Client: What is the target, and where does the binder sit?

Consultant: It is a bacterial protein containing a plasmid pRiA4b Orf3-like domain. The site spans helices and loops, mixing hydrophobic patches with acidic side chains. Every structure and binding outcome here is computed, not measured.

Client: The target sequence is: MPRSSAPHIYQLKISLKGAKPPIWRRVLVKSDIDLGTLHEVIQAAMGWLNCHMHQFVVGGTLIGVQDDNDFGLDMDVEDERKWRIDHVLRGEKDKLHYEYDFGDDWQHQITLEKILPFDPKERLPRCVTGRRACPPEDCGGIWGYEELLEILDDPTHPEYDEILEWLGDEFDPAYFETEVTNAMLKTFVN

The starting minibinder is: RMTFEEFAEKKVKEMEEEMKSFSDEELQEALDFYELLIKKGAQKREIVAGLYLKVKLIKKRQQ

Backbone model:
Amino acid sequence: MPRSSAPHIYQLKISLKGAKPPIWRRVLVKSDIDLGTLHEVIQAAMGWLNCHMHQFVVGGTLIGVQDDNDFGLDMDVEDERKWRIDHVLRGEKDKLHYEYDFGDDWQHQITLEKILPFDPKERLPRCVTGRRACPPEDCGGIWGYEELLEILDDPTHPEYDEILEWLGDEFDPAYFETEVTNAMLKTFVN
Amino acid sequence: RMTFEEFAEKKVKEMEEEMKSFSDEELQEALDFYELLIKKGAQKREIVAGLYLKVKLIKKRQQ
Repeated sequence: MPRSSAPHIYQLKISLKGAKPPIWRRVLVKSDIDLGTLHEVIQAAMGWLNCHMHQFVVGGTLIGVQDDNDFGLDMDVEDERKWRIDHVLRGEKDKLHYEYDFGDDWQHQITLEKILPFDPKERLPRCVTGRRACPPEDCGGIWGYEELLEILDDPTHPEYDEILEWLGDEFDPAYFETEVTNAMLKTFVN
Repeated sequence: RMTFEEFAEKKVKEMEEEMKSFSDEELQEALDFYELLIKKGAQKREIVAGLYLKVKLIKKRQQ
């Protein structure tokens, strides 16, 4: 007999590994969403185009979309739509790993921060807060991004003008606006 | 390496192709989302990305 109580609200911290200072988003989701929905939450929270392969890692098990190939390894990938987040994140401080773009290798840690009671007034998923702009896609992963930021810190660097043109004059690595993230979540996550 | 302006122009051209099949209601839906992002203070990269994704979403619904 399945449990039929209303889902809890999970407060998740989505952190981009290796960023200094940290880049992260804090979101509220229903505890019973599947990992496919969590993937959509992460993409919307990071402001990315969902145009590369991704996977979750749970206890050595790879979980993602089964109709994509993982070159270089056995293709035994579990179907993300069959995995609920409350089956993999069961207690506060539990962690889940997510990778996006196997070339740039964006690694994320998802931490279950709080288990909150059901609240019918909450619109979910919802971003509570975050820190820093997420790196632009295709910038060479966290190491490439850090290199770009170091170049931008030195206007005398020979690549300074090229990097500024690539990023755009109005890119601000410290920028974060909660209402923009919430617009993305509301639109692109069911 | 592509400049931001070249990236944005490429995405606009891709969106224009997708939108050729849009009804008036679908075009208004995309415009409403664009205006929402502006109102919320999105940076240029976020606006381009968000609108591109919205256009793709509308196109997928047609199928």

Each round mutates the reference, the best design so far. What does Q to I at position 43 do?

Consultant: It ranks far lower. The binder's loop residue Q43 hydrogen-bonds to the backbone of target D172 and rests against Y175. Isoleucine cannot make that bond, which may be why no reliable pose emerges.

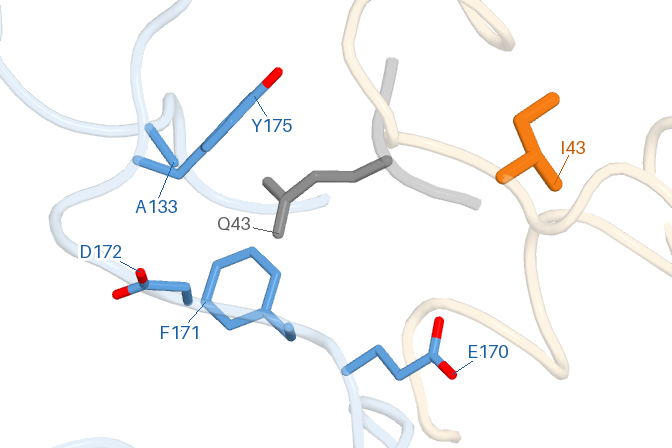
Q to I at position 43, overlaid on the earlier pose near target D172 and Y175, with the old side chain gray, the new one orange and target residues blue. Each close-up shows one of several predicted models, with close polar atoms joined by dashes; some don't hold up in repeat predictions, and the text doesn't count them.

Client: What about R to F at position 45 with Y to W at position 52?

Consultant: The modelled interaction gets much weaker, and the binder's placement becomes uncertain. In helix 3, binder R45 hydrogen-bonds to the backbone of target W166 and L167, which phenylalanine's ring cannot do. Binder Y52 only grazes target L49, though either mutation could be responsible.

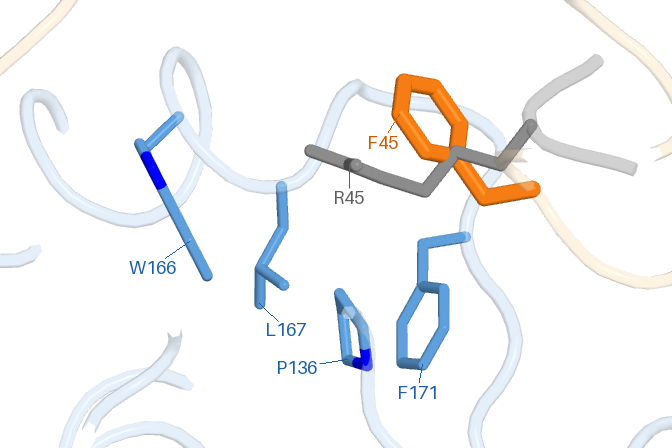
R to F at position 45, overlaid on the earlier pose near target P136, W166 and L167.

Client: And Q to V at position 43?

Consultant: This is expected to reduce affinity sharply, again without a dependable pose. Valine, like isoleucine, is branched and nonpolar, suggesting that this position needs glutamine's reach or its hydrogen bonding.

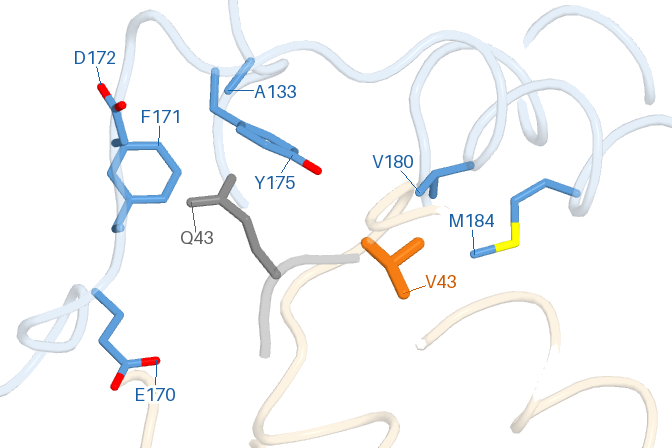
Q to V at position 43, overlaid on the earlier pose near target D172 and Y175.

Client: How do E to A at position 46 and L to K at position 53 fare?

Consultant: Far lower in rank, with no trustworthy pose. Both sit in helix 3, where binder E46 hardly reaches the target but L53 nestles against target L49 and F188. A charge in that hydrophobic patch is the likelier problem, though it is not tested alone.

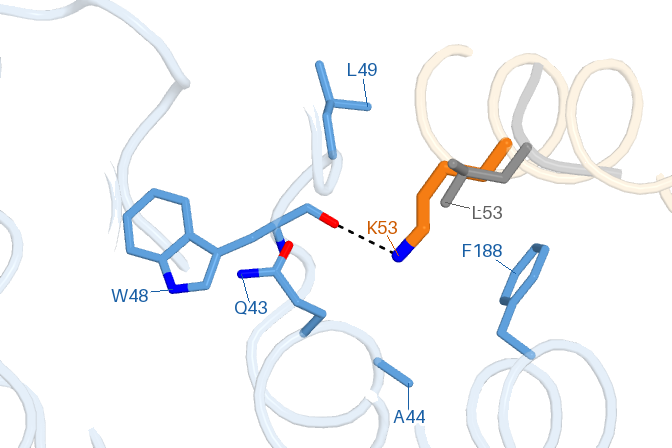
L to K at position 53, with target L49 and F188.

Client: Take L to M at position 36 with A to I at position 49.

Consultant: The modelled interaction weakens. Binder M36 and I49 turn glancing contacts with target A183 and L49, respectively, into real packing. However, binder K44 loses its salt bridge to target E170, and binder L37 and L53 lose hydrophobic contacts. The new side chains may displace their neighbours.

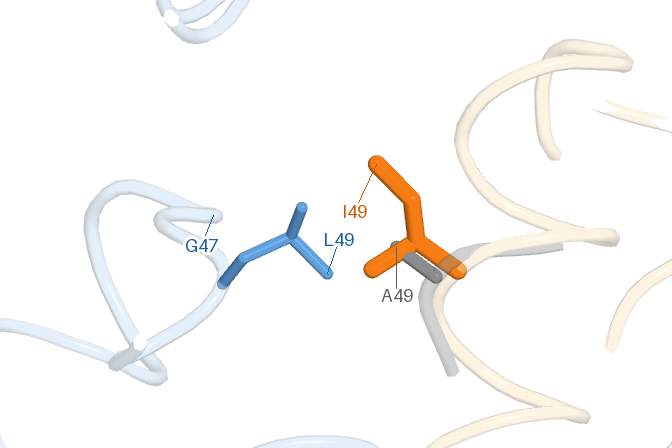
A to I at position 49, with target G47 and L49.

Client: What happens with M to I at position 2 and F to Y at position 33?

Consultant: The pair ranks much lower. Binder position 2 loses its backbone hydrogen bond to target W166. In helix 2, Y33 keeps the ring's contacts with target T187 and F188 and adds A183, but binder L57 leaves F188. The mutations' effects cannot be separated.

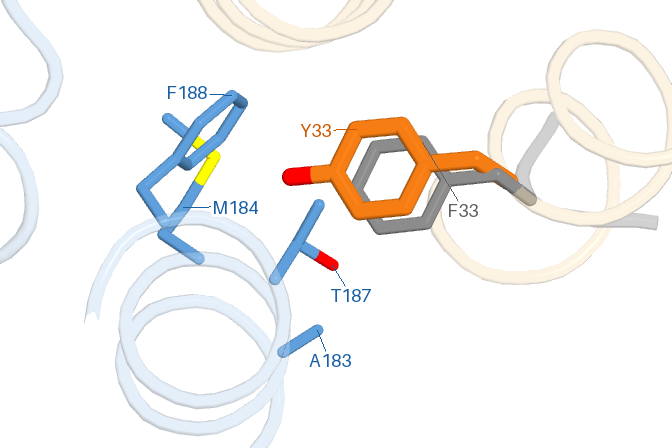
F to Y at position 33, with target A183, T187 and F188.

Client: And R to K at position 1?

Consultant: That is expected to enhance affinity greatly, and it becomes the reference. Both long, positive side chains lie against target W166, so the local contact doesn't explain the gain. Elsewhere, binder F4, K11 and L36 pick up target L167, L49 and A183, respectively, while binder F33 leaves target T187 and F188. The binder may be settling differently.

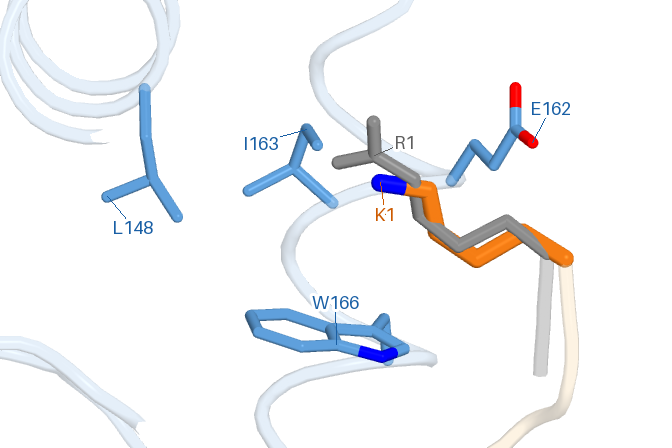
R to K at position 1, with target E162 and W166.

Client: With K1 carried forward, what does T to K at position 3 do?

Consultant: The rank is essentially unchanged, so the reference stays. Binder T3, in the opening loop, only brushes target E165 and W166. Lysine packs against E165, but despite their opposite charges, no salt bridge appears.

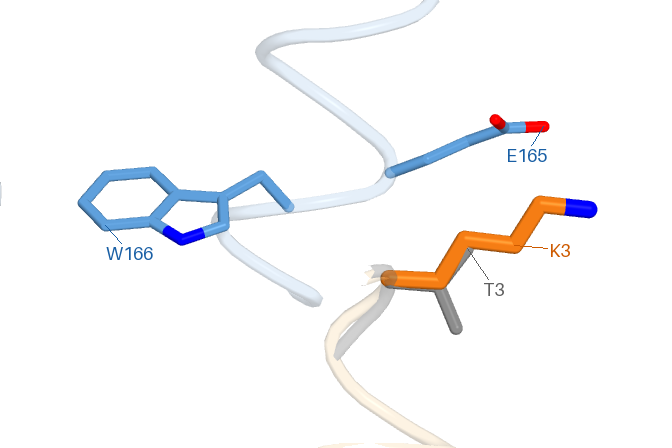
T to K at position 3, with target E165 and W166.

Client: How about F to W at position 7?

Consultant: The modelled interaction holds about steady, and the mutation is not kept. Either ring in helix 1 covers target L49, so the larger one apparently adds little.

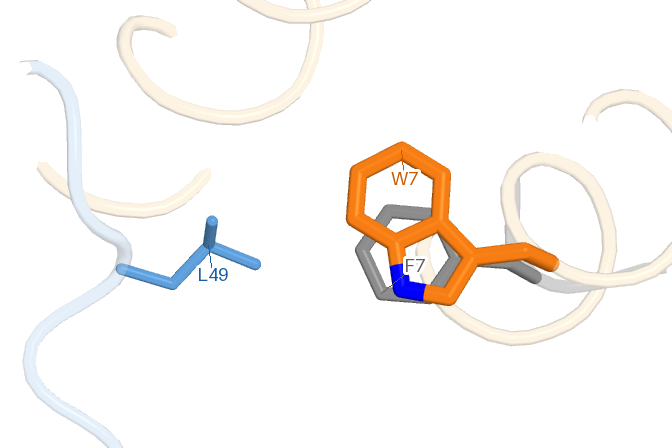
F to W at position 7, with target L49.

Client: What of F to Y at position 4 with K to R at position 11?

Consultant: Together they are expected to reduce affinity. In helix 1, binder R11 keeps lysine's contact with target L49, while Y4 switches its backbone hydrogen bond from target E165 to W166 and leaves G168. Binder K44 and R45 lose hydrogen bonds to that target loop, so the added hydroxyl may be disruptive, though R11 could contribute.

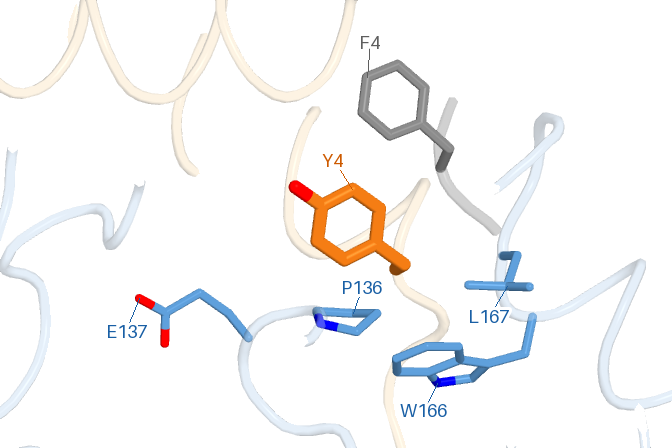
F to Y at position 4, with the old binder overlaid on the new pose near target W166 and L167.

Client: And L to E at position 36 with K to S at position 44?

Consultant: This design ranks lower. Binder L36 packs against target A183 and K186, whereas glutamate scarcely reaches A183. Binder S44 hydrogen-bonds to target E170 but gives up lysine's bonds with G168 and D169. Losing hydrophobic packing, or adding net negative charge near an acidic surface, could explain it.

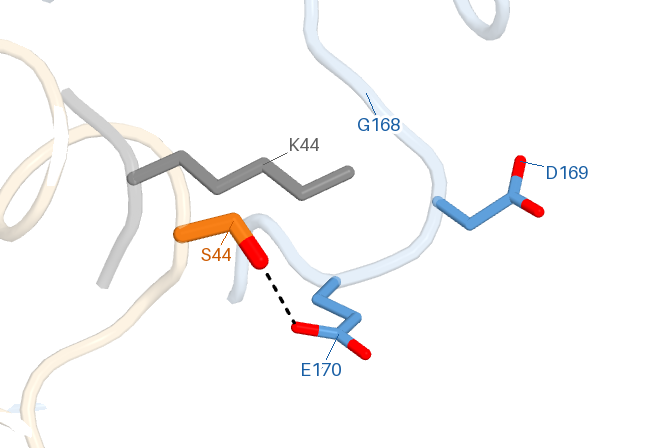
K to S at position 44, with target G168, D169 and E170.

Client: Suppose F to Y at position 4 comes with F to Y at position 33.

Consultant: The modelled interaction becomes far weaker. Binder Y4 makes the same backbone switch, Y33 only skims target A183 where phenylalanine packed, and binder K1 leaves target W166. Both tyrosines have now appeared in separate unfavorable pairs, but neither is isolated.

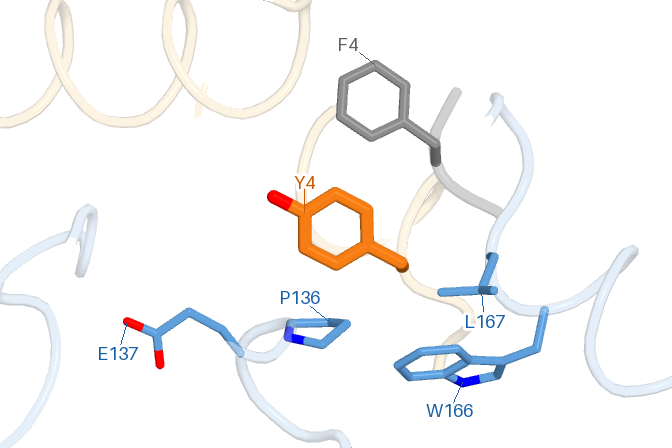
F to Y at position 4, with the old binder overlaid on the new pose near target P136, W166 and L167.

Client: What about K to R at position 1 with L to A at position 37?

Consultant: It ranks higher and becomes the reference. Binder R1 still lies against target W166. In helix 2, A37 gives up leucine's packing on target A183 and just grazes V180. Meanwhile binder F33 gains target M184, L36 moves to E179, and K40 gains a backbone hydrogen bond to Y175. The smaller side chain may let the helix seat better.

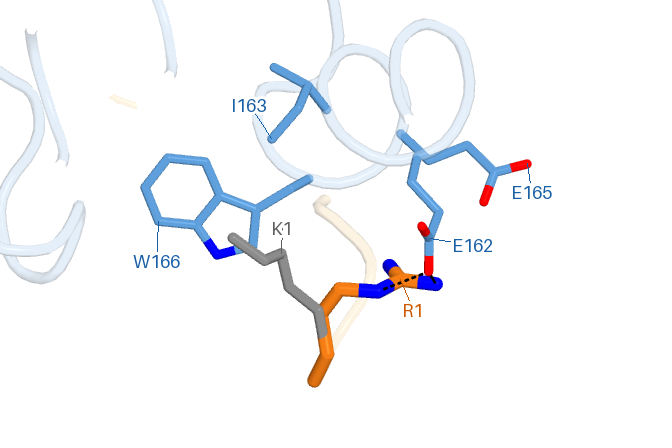
K to R at position 1, with target E162, E165 and W166.

Client: From that reference, what do F to M at position 4 and E to Q at position 29 do?

Consultant: A large reduction in affinity is expected. Binder M4 loses phenylalanine's backbone bond to target E165 and its packing on L167 and G168, merely brushing F102, which suggests a shifted pose. Binder E29 was only marginally in contact and Q29 has no consistent partner, so the missing ring is the likelier cause.

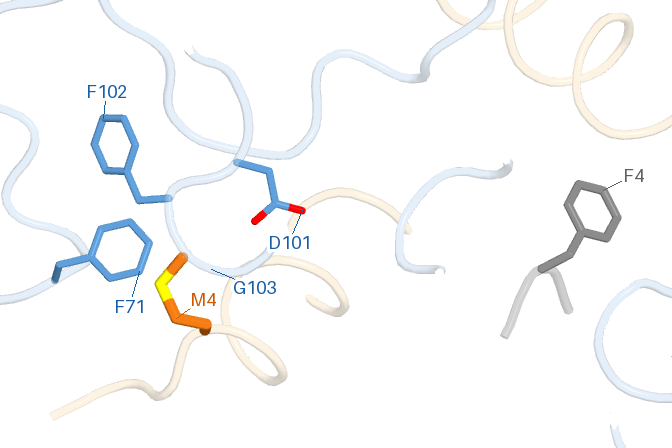
F to M at position 4, with the old binder overlaid on the new pose near target F102.

Client: And R to Q at position 1 with E to I at position 29?

Consultant: The modelled interaction gets weaker. Binder Q1 loses arginine's contact with target W166, while I29, like glutamate, stays peripheral near target T187. A long cation probably suits that aromatic ring and its acidic surroundings, though the effect is not isolated.

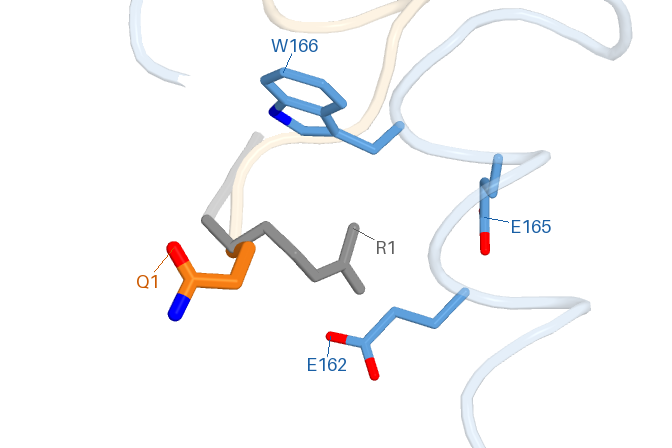
R to Q at position 1, with target E162, E165 and W166.

Client: Which design is best overall?

Consultant: The one with R1 and A37: RMTFEEFAEKKVKEMEEEMKSFSDEELQEALDFYELAIKKGAQKREIVAGLYLKVKLIKKRQQ

It ranks far higher than the start, with a confidently predicted interface. Since position 1 reverted, L to A at position 37 is the only net mutation and accounts for that difference.

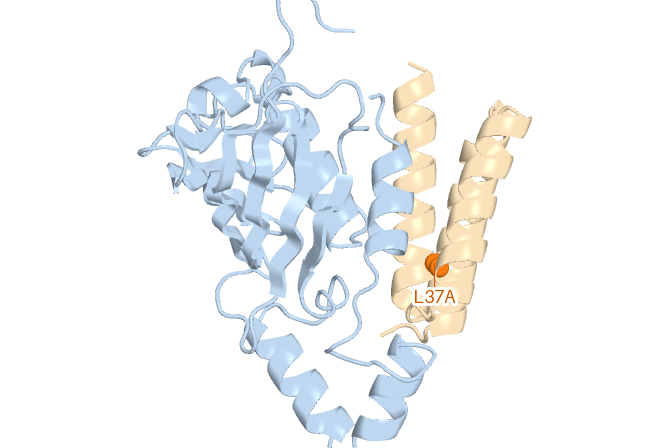
The final complex, with the target pale blue, the binder pale orange and the side chain that differs from the start as orange spheres.

Client: So what does this target want from a binder?

Consultant: The predictions favor K or R at binder position 1 against target W166, F at 4 against L167 and G168, and an aromatic at 7 over L49. They favor binder Q43 and R45 hydrogen-bonding to the target backbone between W166 and D169, with K44 alongside. Hydrophobic binder F33, L53 and L57 cover the target stretch from A183 to F188, with small A37 nearby, while binder K40 and K60 form salt bridges to target E179 and E40.

The predictions argue most clearly against branched nonpolar residues at binder position 43. On evidence from paired mutations, they also disfavor replacing F4 or R45, tyrosine at 33, and charge at 36 or 53.